# A helical minibinder against hydroxyisourate hydrolase

The starting design is a 66-residue minibinder that lays two helices against hydroxyisourate hydrolase from Alicyclobacillus.

Target sequence: MGDRDMMSGCITTHILDLAQGLPAGGIEVELWRLVPQREPYRVCKCRTGPDGRPPQPLSEGHAIETGEYEIVLHTKAYYAATGGLFSAETIFPVARVRFHINDPSQHYHIPVLITPSSFTAYRGS

Starting design: SRELREEREKIERALANLRRVERNLKEALEEAGSREEREQALHALRAVESHIDLYERELRAVEAQQ

The helices span two stretches of the target, L16 to P23 and L113 to S125, both part strand and part loop. Binder A14, N17, V21, H51 and Y55 meet the first, while L25, A28, Q40 and A44 surround target Y122 in the second. All structures and changes in binding described here come from computation, not measurement. Substitution positions always refer to the binder.

## Around the target's L18 loop

The first mutant combines A to S at position 14, N to I at 24, A to F at 47 and H to I at 51. A14 rests on target G21, N24 grazes target Y122, and A47 and H51 touch target L18, the alanine only lightly. The modelled interaction gets much weaker, and no reliable pose emerges. Crowding by phenylalanine is possible, but no substitution can be singled out.

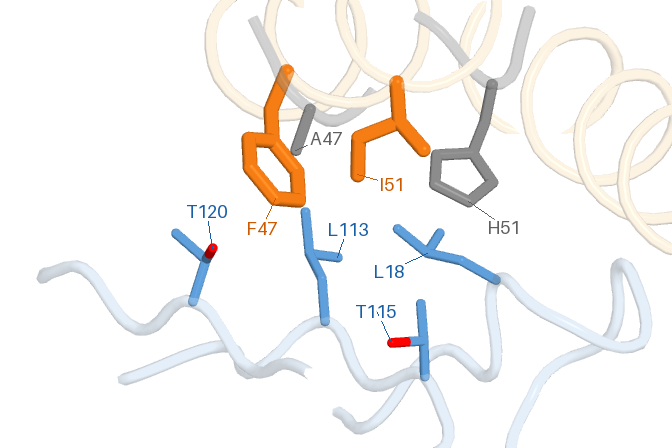
A to F at position 47 and H to I at 51 near target L18, L113, T115 and T120, with old side chains gray, new ones orange and target residues blue. Only one of the repeated predictions is pictured each time, with dashes for its possible hydrogen bonds; the text counts only contacts that most of the models share.

Again from the starting design, H to N at position 43 and H to Y at 51 replace histidines lying against target T120 and L18, respectively. The modelled interaction strengthens, making this the current lead. N43 only brushes T120, whereas Y51 covers both L18 and T115 of the target. The larger ring plausibly buries more nonpolar surface, though neither change is tested alone.

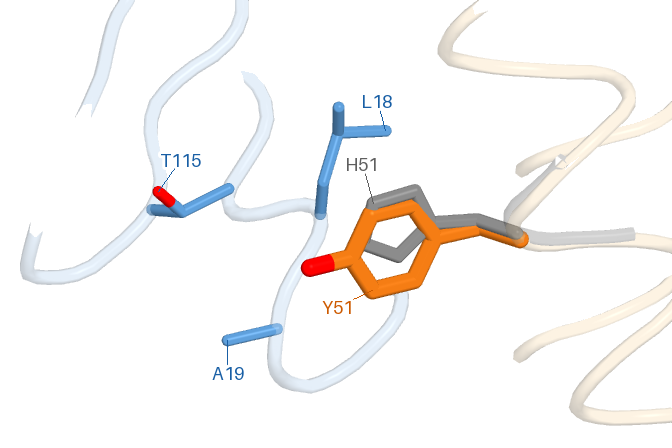
H to Y at position 51, with target L18, A19 and T115.

In helix 1, L to Y at position 18 accompanies E to R at 27. The leucine barely reaches target L16 and L18, and the glutamate skims target S125. Predicted binding improves, and both substitutions are carried forward. Y18 packs against target L18 and G21 and hydrogen-bonds to their backbone, while Y51 gains target A19. R27 remains peripheral, so the tyrosine is the likelier contributor.

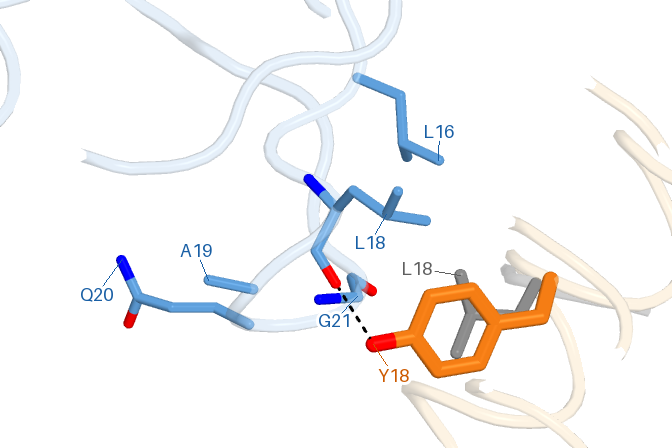
L to Y at position 18, beside target L16, L18 and G21.

Next come V to A at position 21, which sits on target L16, and Q to M at 66, a terminal residue without steady contact. The modelled interaction is far weaker. The pose shifts, A21 only grazes target L18 and G21, and Y51 loses target A19. Shrinking the valine may unsettle this particular arrangement of side chains.

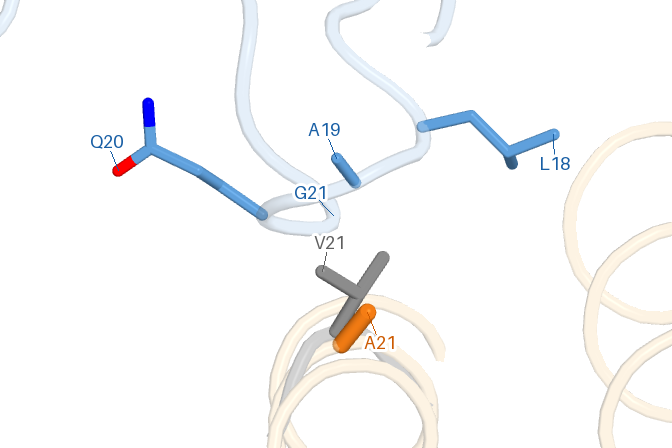
V to A at position 21 near target L18 to G21, with the old binder laid onto the new pose.

## The flank facing target Y122 and R123

R to I at position 13 is paired with E to Y at 37. R13 lightly touches target G21 and L22, and E37 forms a salt bridge with target R123. Predicted binding falls sharply. I13 keeps the light contacts, and Y37 still lies against R123 but without the bridge. Losing the negative charge beside that arginine is a plausible cause.

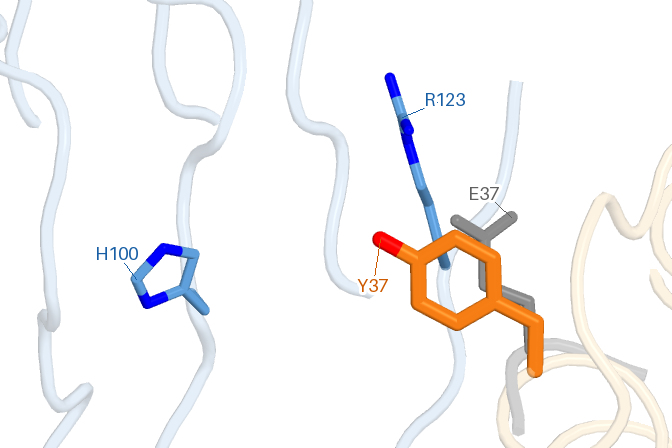
E to Y at position 37, with target H100 and R123.

Another mutant carries Y to Q at position 18, R to L at 27, A to G at 28 and Q to D at 40. Y18 holds the target's L18 loop, R27 skims target S125, and A28 and Q40 flank target Y122. The modelled interaction weakens greatly, leaving no trustworthy pose. Both patches may suffer at once, and glycine tends to loosen a helix.

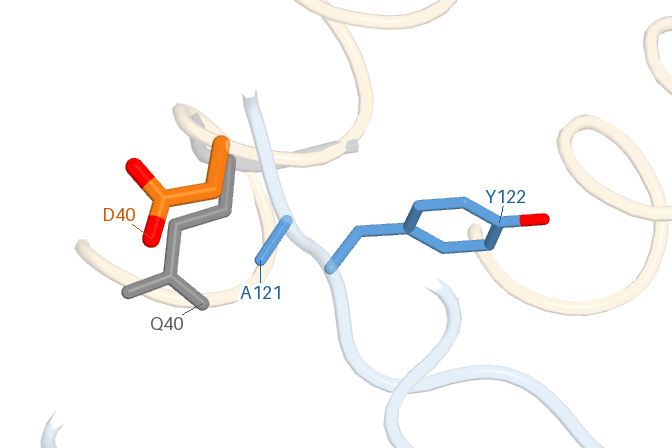
Q to D at position 40 near target A121 and Y122, with the mutant laid onto the earlier pose.

L to F at position 25 comes with R to Y at 27, E to G at 31 and V to A at 48. L25 packs against target Y122, R27 and E31 brush target S125, and V48 grazes target L18 and L113. The result is a much weaker modelled interaction. Without a dependable pose, crowding of Y122 by phenylalanine remains a conjecture.

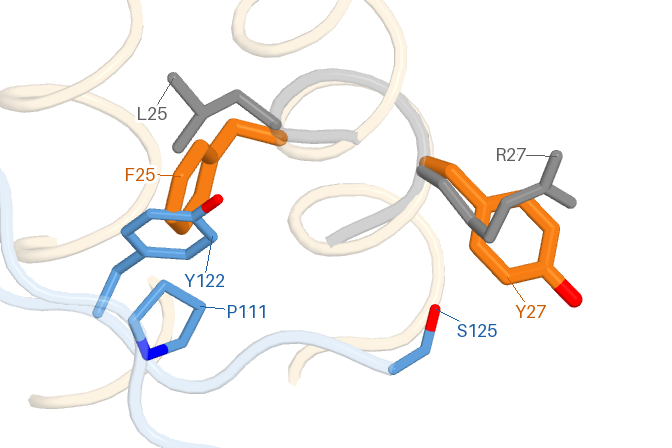
L to F at position 25 and R to Y at 27 near target P111, Y122 and S125, with the mutant laid onto the earlier pose.

The following set is R to V at position 13, A to H at 14, R to A at 27 and Q to L at 40. The arginines are marginal contacts, while A14 lies on target G21 and Q40 on target Y122. Predicted binding drops steeply. The binder sits differently, with its H14 reaching target F86 and E89 and its L40 on target L16. Histidine may not fit where alanine approaches the glycine closely.

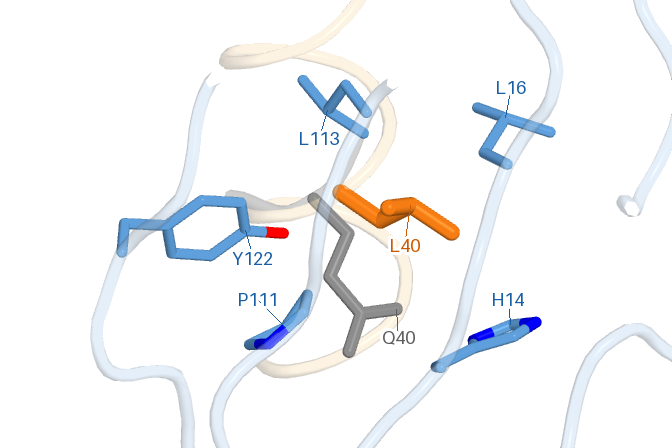
Q to L at position 40 near target L16, L113 and Y122, with the old binder laid onto the new pose.

A to M at position 28 and A to I at 41 enlarge residues bordering target Y122. They come with E to A at 31, near target S125, and Y to F at 51, on target L18 and A19. The modelled interaction becomes far weaker, and the binder cannot be placed reliably. Space around Y122 may be too tight for the added bulk.

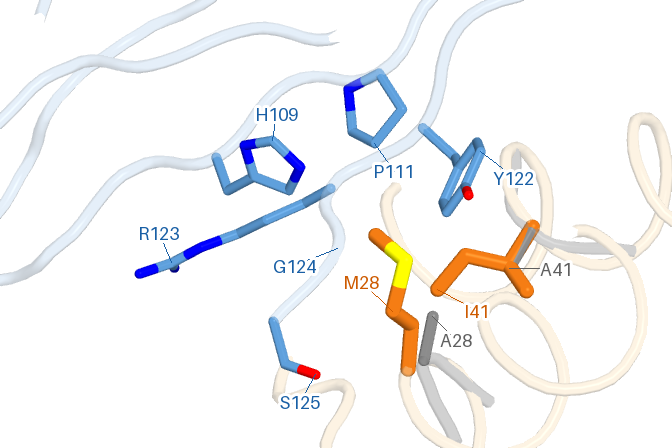
A to M at position 28 and A to I at 41 near target Y122 to S125, with the mutant laid onto the earlier pose.

Q to E at position 40 and A to D at 44 put acids in place of residues packed against target Y122. Here the modelled interaction gets much weaker. In a different pose, both hydrogen-bond to target H14, E40 forms a salt bridge with target R53, and D44 bonds to Y122. The original site probably cannot offset the cost of burying these charges.

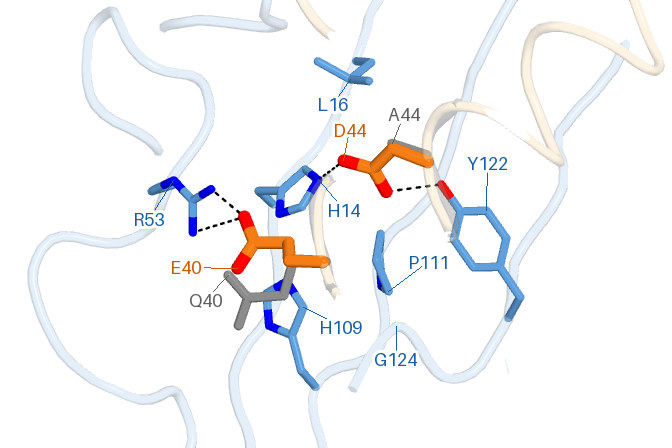
Q to E at position 40 and A to D at 44 near target H14, R53 and Y122, with the old binder laid onto the new pose.

## The centre and margins of the interface

A to Q at position 14, V to R at 21, A to S at 41 and Y to F at 51 alter residues touching target G21, L16, Y122 and L18, respectively. Predicted binding is greatly reduced, with no credible pose. A long, charged arginine seems ill suited to the nonpolar surface at L16, although the other changes may contribute.

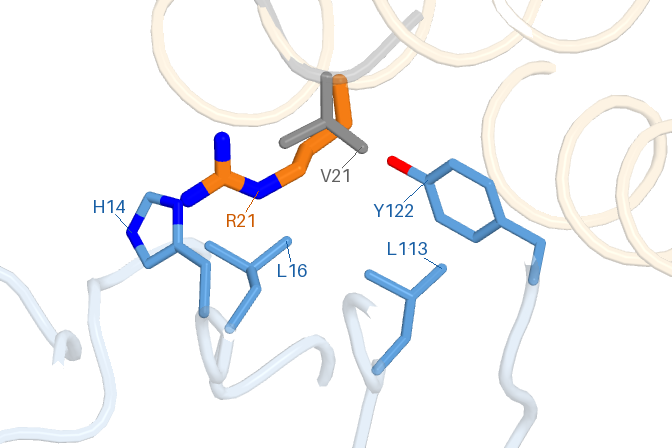
V to R at position 21 near target L16, L113 and Y122, with the mutant laid onto the earlier pose.

V to A at position 21 returns, now with L to I at 25, Q to N at 40 and Y to K at 55. V21 rests on target L16, L25 and Q40 on target Y122, and Y55 bonds to the backbone of target A19. The modelled interaction gets stronger, and this mutant becomes the current lead. I25 and N40 keep their hold on Y122, A21 grazes L16 and Y122, and both K55 and Y51 lose A19. The contacts do not explain the gain, but the effect of A21 apparently depends on accompanying changes.

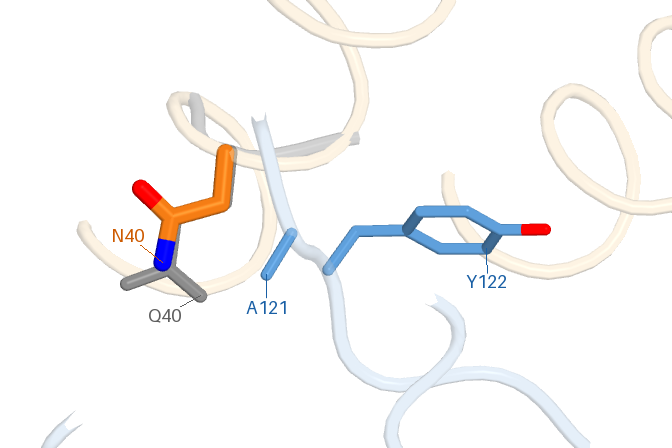
Q to N at position 40, with target A121 and Y122.

E to D at position 37 shortens the salt-bridge partner of target R123. It joins R to E at 20, D to A at 53 and Q to M at 66, all without steady target contacts. The modelled interaction is essentially unchanged, so the lead stands. D37 packs against R123 without the bridge, suggesting that a nearby negative charge suffices.

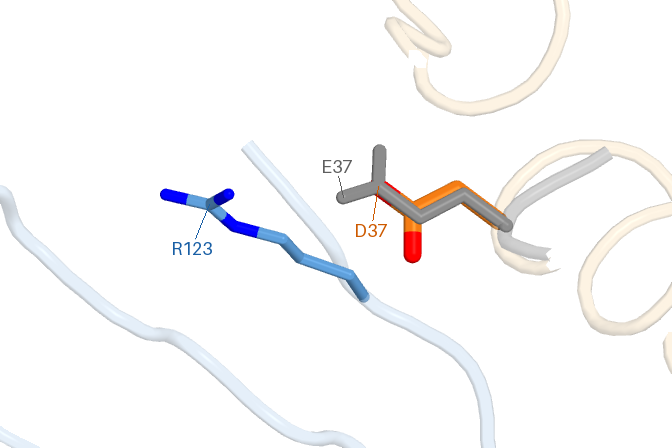
E to D at position 37, beside target R123.

The next mutant has A to G at position 28, E to K at 31, A to R at 41 and A to G at 47. A28 packs against target Y122, while the others lightly touch target S125, Y122 and L18 with T120, respectively. Predicted binding weakens markedly. R41 reaches Y122 and the backbone of target R123, but G28 leaves Y122, G47 loses contact and E37 no longer packs against R123. The glycines probably cost both packing and helix stability.

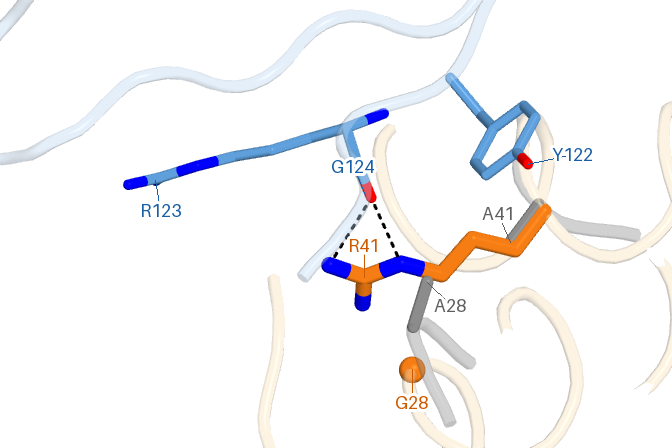
A to R at position 41 and A to G at 28, with target Y122, R123 and G124.

R to E at position 27, near target S125, and N to Q at 40, on target Y122, are combined with E to Q at 49 and E to R at 58, both clear of the target. The modelled interaction holds about steady, and none is retained. E27 settles against S125 and Q40 stays on Y122, so either neutral amide appears acceptable at 40.

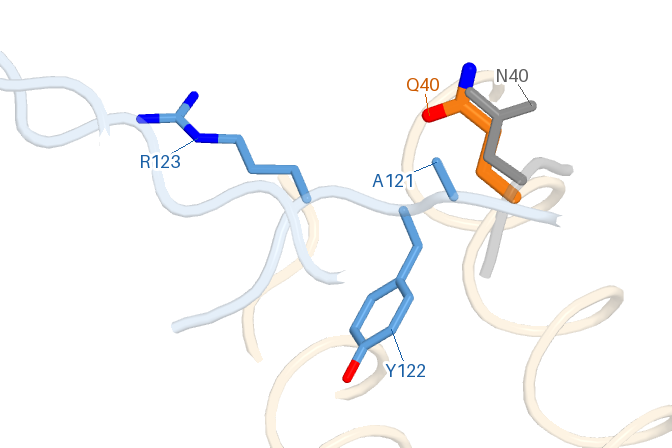
N to Q at position 40, with target A121, Y122 and R123.

## The binder's aromatic residues and their neighbours

Y to F at position 18 removes the hydroxyl from a residue that bonds to the backbone of target L18, while E to D at 37 again shortens the partner of target R123. Predicted binding scarcely moves, and the lead is kept. F18 packs against target L16, L18 and G21, and D37 stays against R123 without a salt bridge. The ring at 18 therefore seems more important than its hydrogen bond.

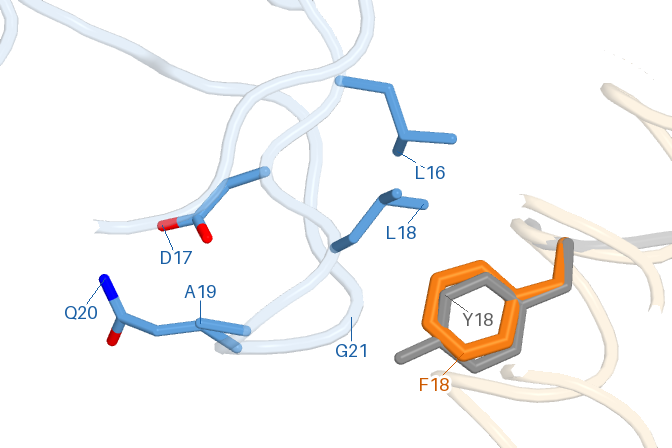
Y to F at position 18, beside target L16, L18 and G21.

A to W at position 28 and Y to K at 51 replace an alanine on target Y122 and a ring on target L18 and T115. The modelled interaction is much weaker. The binder adopts another pose, with W28 on target L16 and G21 to P23, and K51 bonding to target S118. Tryptophan probably overfills its original site, while lysine gives up the aromatic packing.

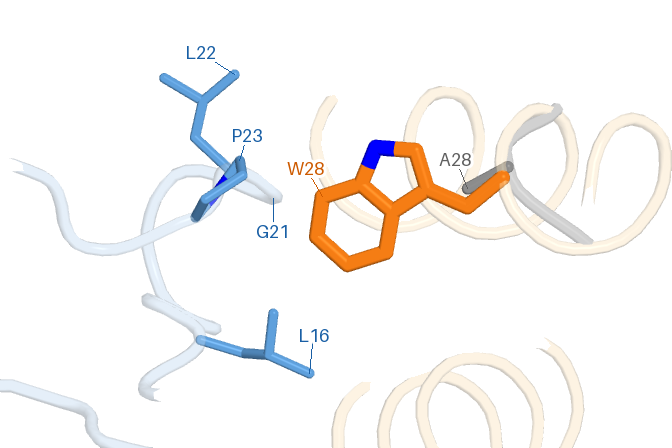
A to W at position 28 near target L16 and G21 to P23, with the old binder laid onto the new pose.

Y to L at position 18 and Y to F at 51 change the rings on target L18. They accompany A to L at 21, which grazes target L16 and Y122, and E to T at 37, the partner of target R123. Predicted binding declines steeply. Binder L21 packs against target L16 and L113, and F51 keeps its site, but the leucine at 18 retains only target G21, T37 barely reaches R123, and R13 loses target L22. Losing both the ring at 18 and the charge at 37 may outweigh the added packing.

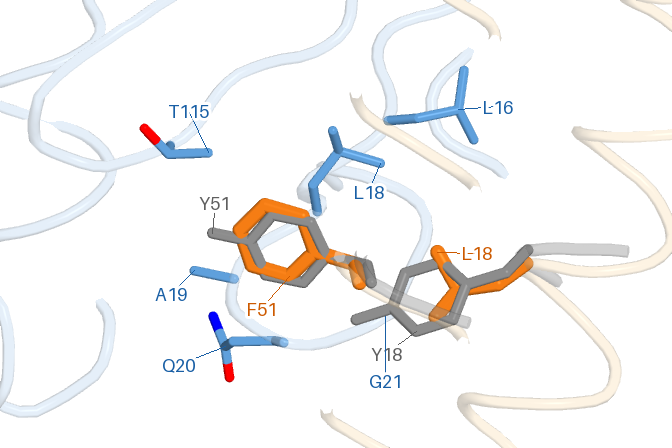
Y to L at position 18 and Y to F at 51, with target L18, A19, G21 and T115.

## What the target wants from a binder

The best design carries Y18, A21, I25, R27, N40, N43, Y51 and K55. Its modelled interaction is far stronger than that of the starting design, and its interface is predicted with confidence.

Final design: SRELREEREKIERALANYRRAERNIKRALEEAGSREERENALNALRAVESYIDLKERELRAVEAQQ

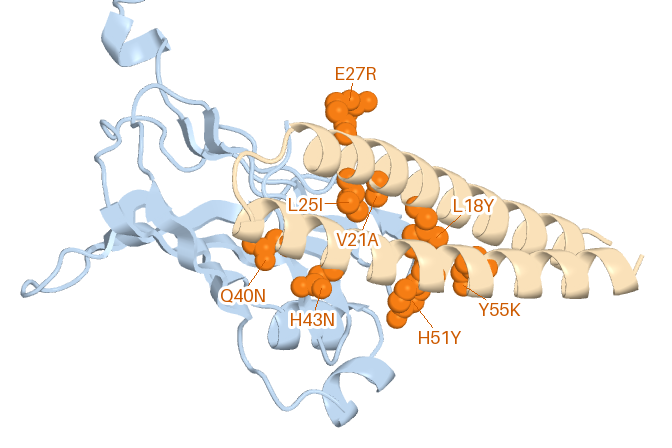
The final complex, with the target pale blue, the binder pale orange and side chains that differ from the start as orange spheres.

Around the target's L18 loop, the predictions favor an aromatic ring at binder position 18, either tyrosine or phenylalanine, and tyrosine at 51 reaching target T115. Alanine at 14 and asparagine at 17 meet target G21, with R13 on target L22. Around target Y122, they favor leucine or isoleucine at 25, alanine at 28 and 44, and a neutral amide at 40. An acid at 37 complements target R123, and position 21 suits a small nonpolar residue, depending on context.

The predictions argue against bulk at 14, 28 and 41, glycine in the contacting helices, acids at 40 and 44, and loss of the ring at 18 or 51 or the charge at 37. These warnings come from combined substitutions, so each is an inference.